# A minibinder on an effector-binding domain

The surface this binder covers mixes aromatic and aliphatic side chains from the target's helices and strands, bordered by loops rich in acidic residues. The target is an effector-binding domain-containing protein from Actinomycetes, and the 86-residue binder meets it mainly through its first helix and third strand.

Target sequence: MTRNDDVTFARETGRRLAAVHYEAQPEDIGPKAGDAFRRVAAHLARVGVPIAGPAVSVFEADEDAFHVTSGFVVDRDVEPGEGVEPFRLPEVEVATTTHIGPYQELDKAYDALGRGAAAAGRRVDDTGPMWEEYWSGPETPPAETRTVVFRPLTPRD

Starting binder: RRRRSISDRDLGFFLFHLHMQLGFGDPDAEVEIKDNDDDDTVTIIIRTKNGVTERLNPGERVSRFGDYTFKQYIENGELKVTVTER

Predicted complex (target, then binder):
């Protein structure tokens, strides 16, 4: 099988997150995002719901504001608290690929999704959200960092 | 009051990934965003206690998000990113 820039197509089933939704201005993205992940992890520990998959961020398509839902995959709906709520990832056909490398180079993965969709006669849906799964911790060297990126596809004509 | 040529969505997306690399809320890192009114570009300046942000593997780098090009470079001991429209 080919390597980490290969694009595949799949039907996402609507996996569960425990997550926080936030809106950020460019100047406060770092503090808000860090607080979101910390808040979700702390709440899950408090209510005894184990993390069942990677950390995830979901990015909305709104051009006027930066809206993000960040959290962790869980295997059941979490009791709401501290701004943490159950959230379902979209149930939709996606283009997806795995990126091995620094987060600053994720543009390459997103470009690959666009080209891969086009080569298959498909188009990514620029009006839908996109999301990322983070499979590496902060101690992982940037060159080895593993991120899976997802974009919904438009329906076929 | 003018809006940046780059959308808050696209700039935010780049900054989100920059902060992922810095480890979110790293107290040793400061990120400053400067609008350059003369040519509608944006400069992002990253500072750490040790000057150049070694965690970002300094050096020249070009990345592209949406309709924008992000050029990374070192200037005066600071890591800078200049954002221009493609």
């Amino acid at each position: 099988m080919t390597r980490n820039d290969d694009v595949t197509f799949a039907r996402e089933t609507g996996r569960r997150l425990a997550a926080v939704h936030y809106e950020a201005q460019p100047e406060d993205i770092g503090p808000k995002a860090g607080d979101a992940f910390r808040r979700v992890a702390a709440h899950l520990a408090r209510v005894g719901v184990p993390i069942a998959g990677p950390a995830v961020s979901v990015f909305e398509a709104d051009e006027d504001a930066f809206h993000v839902t960040s959290g962790f995959v869980v295997d059941r709906d979490v009791e709401p608290g501290e701004g943490v709520e159950p959230f379902r990832l979209p149930e939709v056909e996606v283009a997806t690929t795995t990126h091995i490398g620094p987060y600053q180079e994720l543009d390459k993965a997103y470009d690959a999704l666009g080209r891969g969709a086009a080569a298959a006669g498909r188009r990514v849906d620029d009006t839908g959200p996109m999301w990322e799964e983070y499979w590496s911790g902060p101690e992982t060297p940037p060159a080895e960092t593993r991120t899976v990126v997802f974009r919904p596809l438009t329906p076929r004509d | 009051r003018r809006r940046r040529s780059i959308s808050d969505r696209d700039l935010g997306f780049f900054l989100f990934h920059l902060h992922m690399q810095l480890g979110f809320g790293d107290p040793d890192a400061e990120v400053e965003i400067k609008d350059n009114d003369d040519d509608d570009t944006v400069t992002i300046i990253i500072r750490t206690k040790n000057g150049v942000t070694e965690r970002l593997n300094p050096g020249e780098r070009v990345s592209r998000f949406g309709d924008y090009t992000f050029k990374q470079y070192i200037e005066n001991g600071e890591l800078k990113v200049t954002v221009t429209e493609r």

Nothing here is measured in a laboratory: both structures and outcomes come from computational prediction. Each round makes replacements in the binder and is compared with the working design, the best so far.

## The first helix and third strand

Round 1 pairs F13V with F65M, and predicted affinity is essentially unchanged. Valine on the helix keeps target F59 and Y110 while exchanging M130 for F66. Methionine on the strand keeps target D107 and exchanges L106 for Y110. Neither is retained.

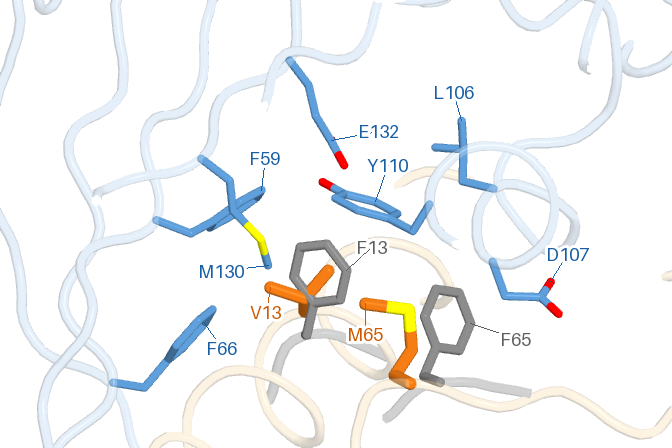
F13V and F65M near target F59, Y110 and L106, with old side chains gray, new ones orange and target residues blue. Throughout, dashed lines are the polar contacts of just the one model drawn; only those that persist from model to model count as bonds in the text.

With D8L and F65W in round 2, predicted affinity increases. Leucine keeps the helix against target P26 and also reaches D64, while the larger tryptophan ring adds Y110 to L106 and D107. Removing a negative charge near an acidic loop could help, as could the broader ring. Both enter the working design.

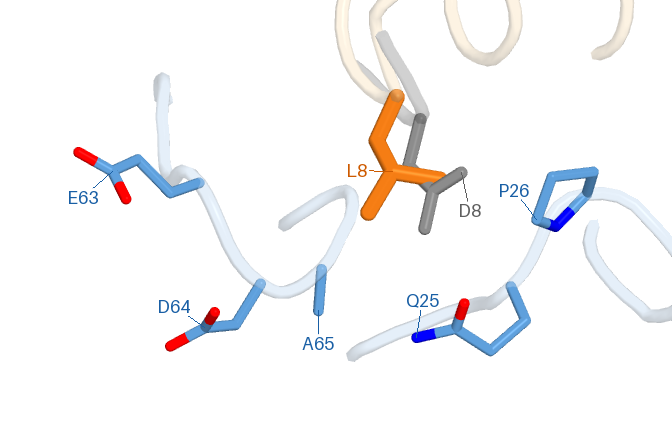
D8L beside target P26, D64 and A65.

Round 3, G12V with H17D, gives much lower predicted affinity. Valine fills space by target P26, I29 and F66 that glycine left open. Aspartate loses histidine's hydrogen bond to target E132 and sets a like charge beside it. The binder shifts, plausibly through crowding, repulsion or both, and the pair is discarded.

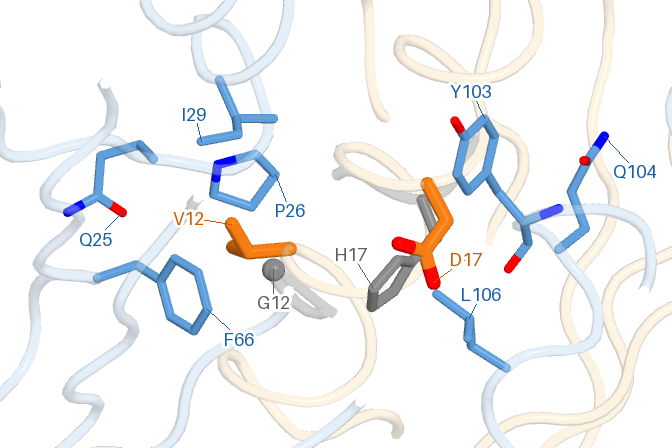
G12V and H17D with target P26, I29, F66 and Y103.

## The helix's contact face

F16M and V62D are predicted to be harmless in round 4, but are not kept. Methionine still lies against target I29, A33 and F59, giving up the ring's contacts with S57 and F66. Binder position 62, on the third strand, only grazes target K108 either way.

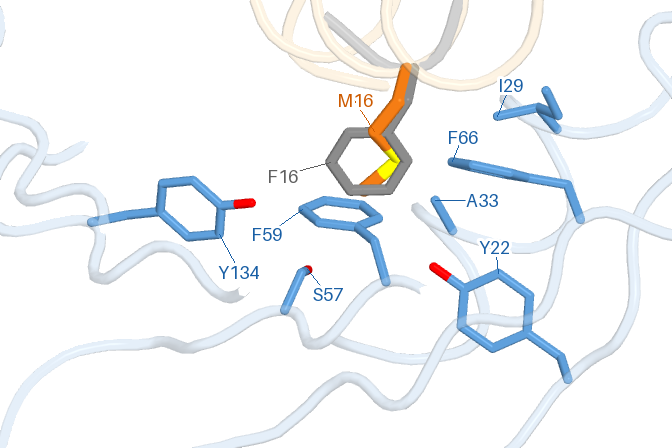
F16M among target I29, A33, S57, F59 and F66.

Round 5 combines F13M and R61Y, leaving predicted affinity level. Methionine touches the same target residues as phenylalanine: F59, F66, Y110 and M130. Tyrosine on the third strand stays against target Q104 and E105 but cannot form arginine's salt bridge to E105. The working design stands.

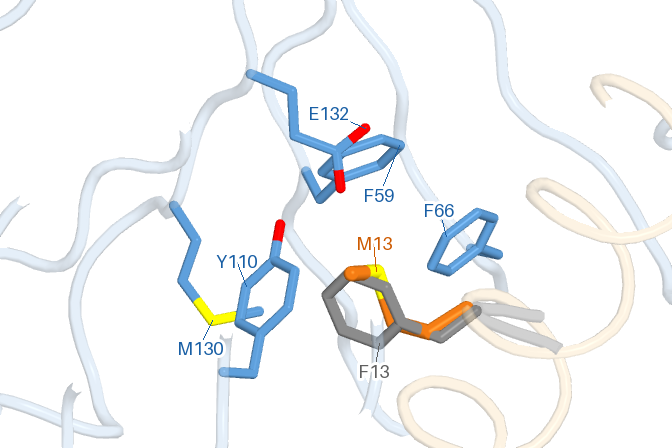
F13M facing target F59, F66, Y110 and M130.

In round 6, R9K and H19R make little difference to the prediction and are dropped. Lysine keeps target A61 but loses both arginine's bonds to D126 and its proximity to positively charged R151, effects that may offset each other. Arginine at binder position 19 rests on target G30, as histidine did.

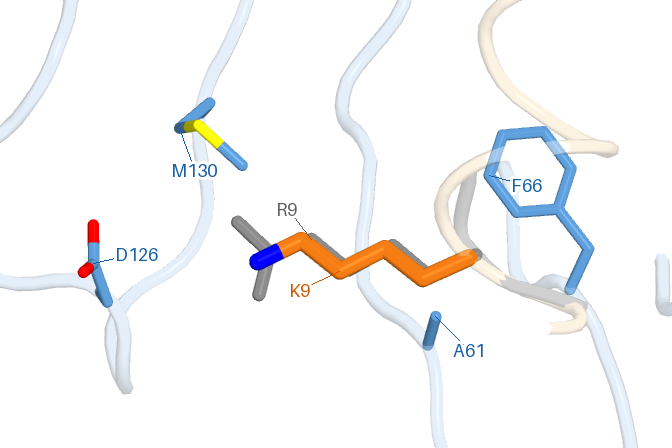
R9K near target A61 and D126.

R1E with F16I, in round 7, is also predicted to be neutral and is left behind. The binder's first residue has no lasting target contact with either charge. Isoleucine keeps most of phenylalanine's neighbors, trading target S57 for V68, which suggests this site needs hydrophobic bulk more than a ring.

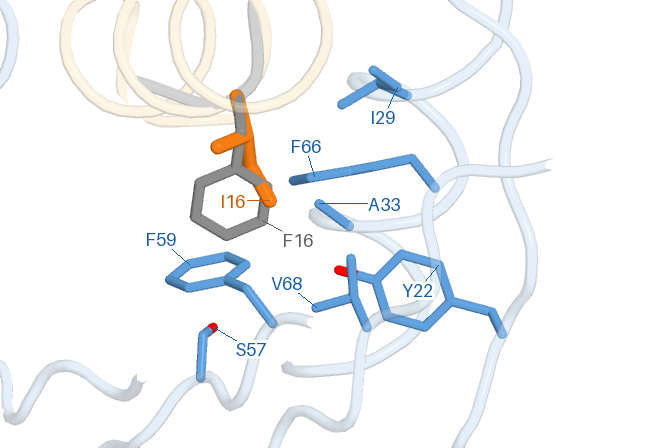
F16I among target I29, F59, F66 and V68.

## Along the target's P102–K108 segment and its P26 flank

Round 8 brings L18I and R61Y, which come out ahead in the prediction and are both adopted. Isoleucine on the helix settles against target Q104, which leucine only brushed. Tyrosine gives up the E105 salt bridge but now reaches target K108 and hydrogen-bonds to D107. Since R61Y brought no gain alongside F13M, its value may depend on its partner.

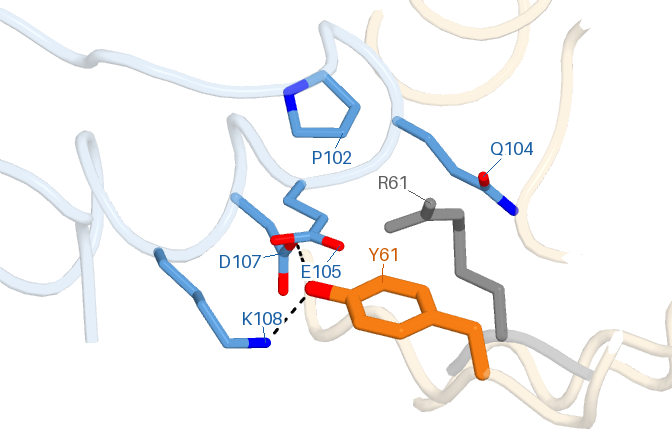
R61Y beside target Q104, E105, D107 and K108.

Predicted affinity decreases in round 9 with G12A and Q72M, so neither stays. Alanine presses on target P26 and F66, while binder L15 and F16 lose contacts, as they did with valine at position 12. Even a methyl group may be too much here. However, methionine on the fourth strand also forfeits glutamine's hydrogen bond to target Q104.

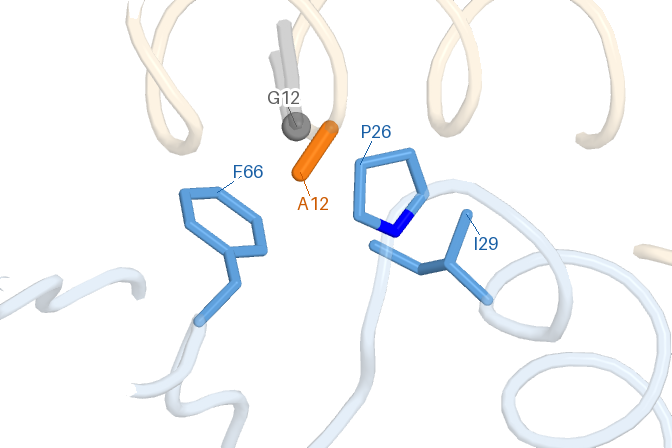
G12A next to target P26, I29 and F66.

For round 10, H17K and N57H leave predicted affinity about the same. Lysine replaces the hydrogen bond to target E132 with a salt bridge and adds contact with Y103. Histidine in the binder's loop preserves asparagine's hydrogen bonds to target Q104 and E105. The working design is unchanged.

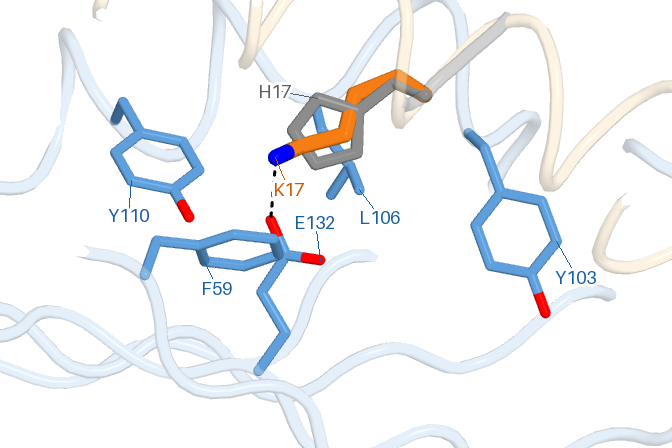
H17K with target Y103, L106 and E132.

G25R and S63D are predicted to be harmful in round 11 and are set aside. Arginine, replacing a loop glycine that scarcely met the target, forms a salt bridge to target E139. Aspartate on the third strand, however, puts a negative charge against target D107, where serine was neutral. That repulsion, or lost glycine flexibility, may outweigh the new bridge.

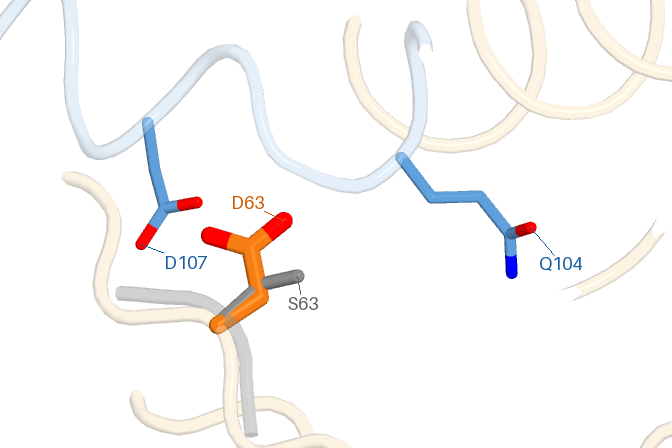
S63D beside target Q104 and D107.

Round 12 tries H17N with F24Y; predicted affinity holds steady, and neither is kept. Asparagine loses the hydrogen bond to target E132 without introducing a like charge. Tyrosine, just beyond the helix, leaves target A33 and F37 for Y134 and P138, hydrogen-bonding to the S136 backbone.

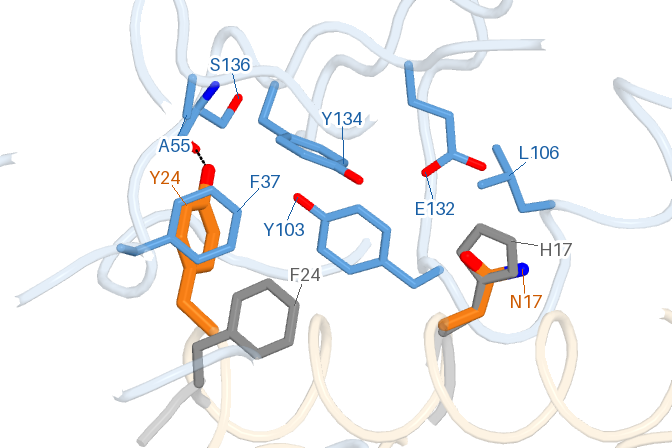
H17N and F24Y with target F37, E132, Y134 and S136.

Q21M and I33H come out behind in the prediction in round 13 and are discarded. Methionine lies along target P102–Q104 and P142, but its side chain cannot reproduce glutamine's hydrogen bonds to the Y103 and Q104 backbone. Histidine on the first strand keeps target P26 and loses E27. Either loss could matter.

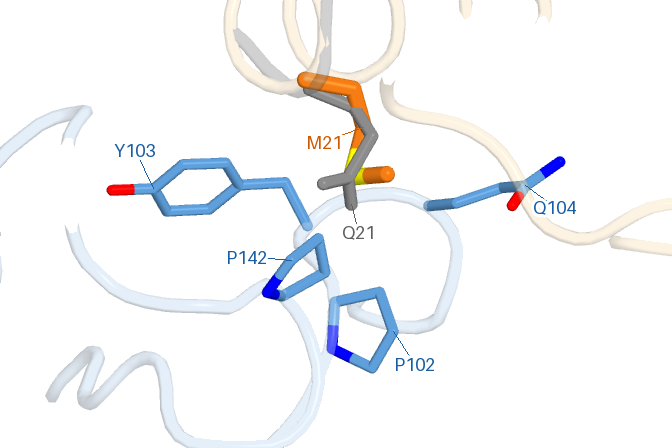
Q21M against target P102, Y103, Q104 and P142.

## The binder's amino-terminal region and helix

With L11P and L56Q in round 14, predicted affinity is far lower, and both are rejected. Proline loses leucine's contact with target P26, binder L8 comes away too, and the binder repositions. Loop position 56 goes from skimming target Q104 to no stable contact. Proline lacks the backbone hydrogen a helix needs, making it the likelier cause.

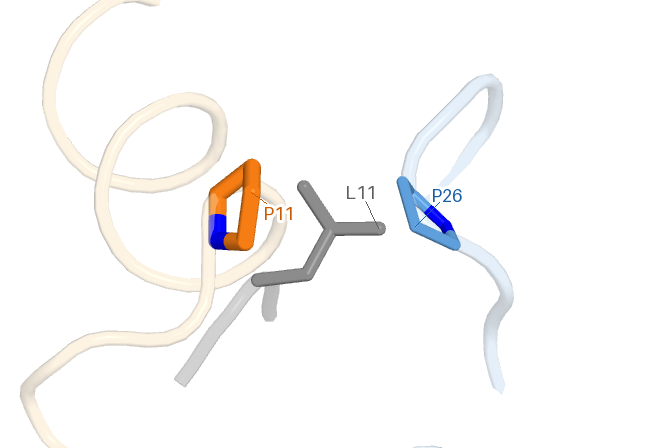
L11P near target P26.

Round 15 makes S5D and F13M, and predicted affinity is higher. Methionine adds target F66 to the F59, Y110 and M130 that phenylalanine touches in this working design. Loop position 5 makes no steady contact before or after, although binder R3 gains a salt bridge to target E27. F13M gave no gain in round 5, so the contacts leave the credit unclear. Both are carried forward.

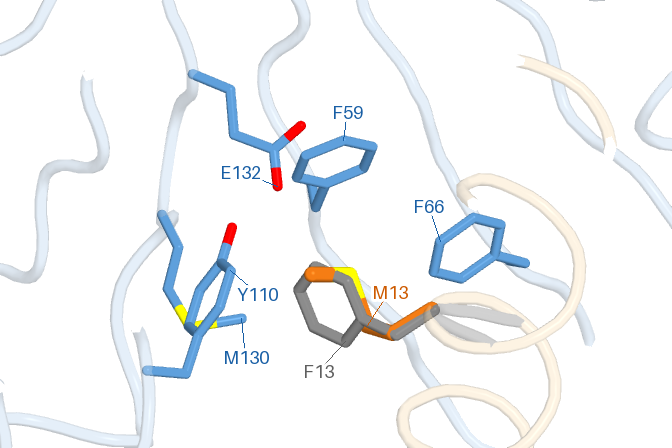
F13M among target F59, F66, Y110 and M130.

In round 16, R9Y and the reversal I18L lower predicted affinity and are not adopted. Tyrosine spreads over target E60, A61, F66 and M130 but loses the D126 salt bridge, while leucine touches Q104. Lysine lost that bridge harmlessly in round 6, so ring bulk, lost positive charge or the reversal may be responsible.

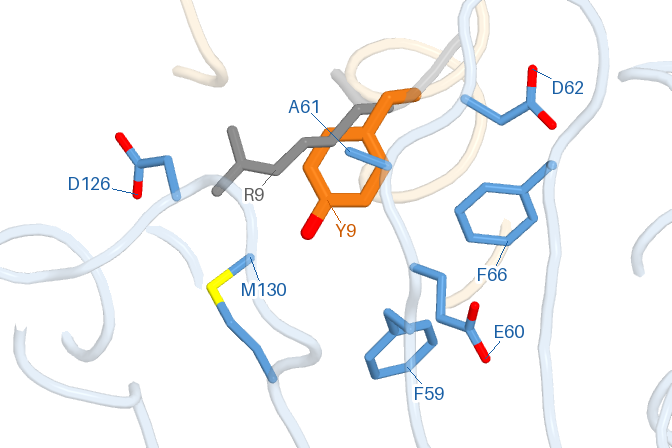
R9Y with target E60, A61, F66, D126 and M130.

## The interface as a whole

The best design is that of round 15, carrying S5D, D8L, F13M, L18I, R61Y and F65W. Its predicted affinity is much higher than the starting binder's, and its interface is modelled with confidence.

Final binder: RRRRDISLRDLGMFLFHIHMQLGFGDPDAEVEIKDNDDDDTVTIIIRTKNGVTERLNPGEYVSRWGDYTFKQYIENGELKVTVTER

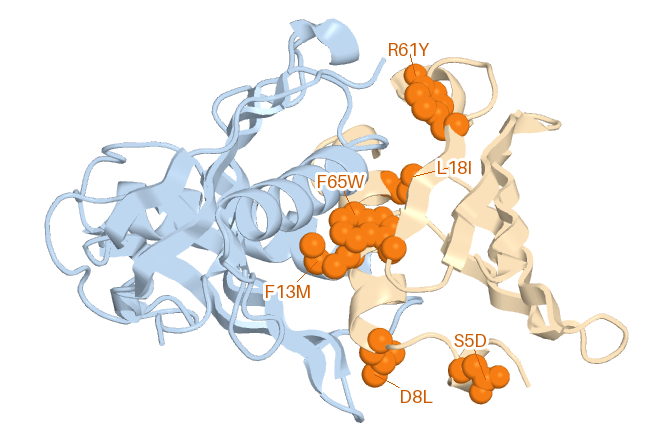
The final complex, with the target pale blue, the binder pale orange and side chains that differ from the start as orange spheres.

Because replacements come in pairs, lessons about single positions are inferences. The predictions favor an intact helix with leucines at binder positions 8, 11 and 15 against target P26, and hydrophobic side chains at 13 and 16 over target F59. Neither of the latter needs to be aromatic. Binder M20 and F24 extend this face toward target F37 and Y134.

Along target Y103–Y110, the predictions favor aromatic residues at binder positions 61 and 65, isoleucine at 18, and hydrogen-bonding glutamines at 21 and 72. Position 17 accepts histidine, lysine or asparagine, and position 9 accepts arginine or lysine. The features to avoid, judging from the pairs that fall behind in the prediction, are proline within the helix, anything larger than glycine at 12, and acidic side chains at 17 or 63, facing target E132 and D107.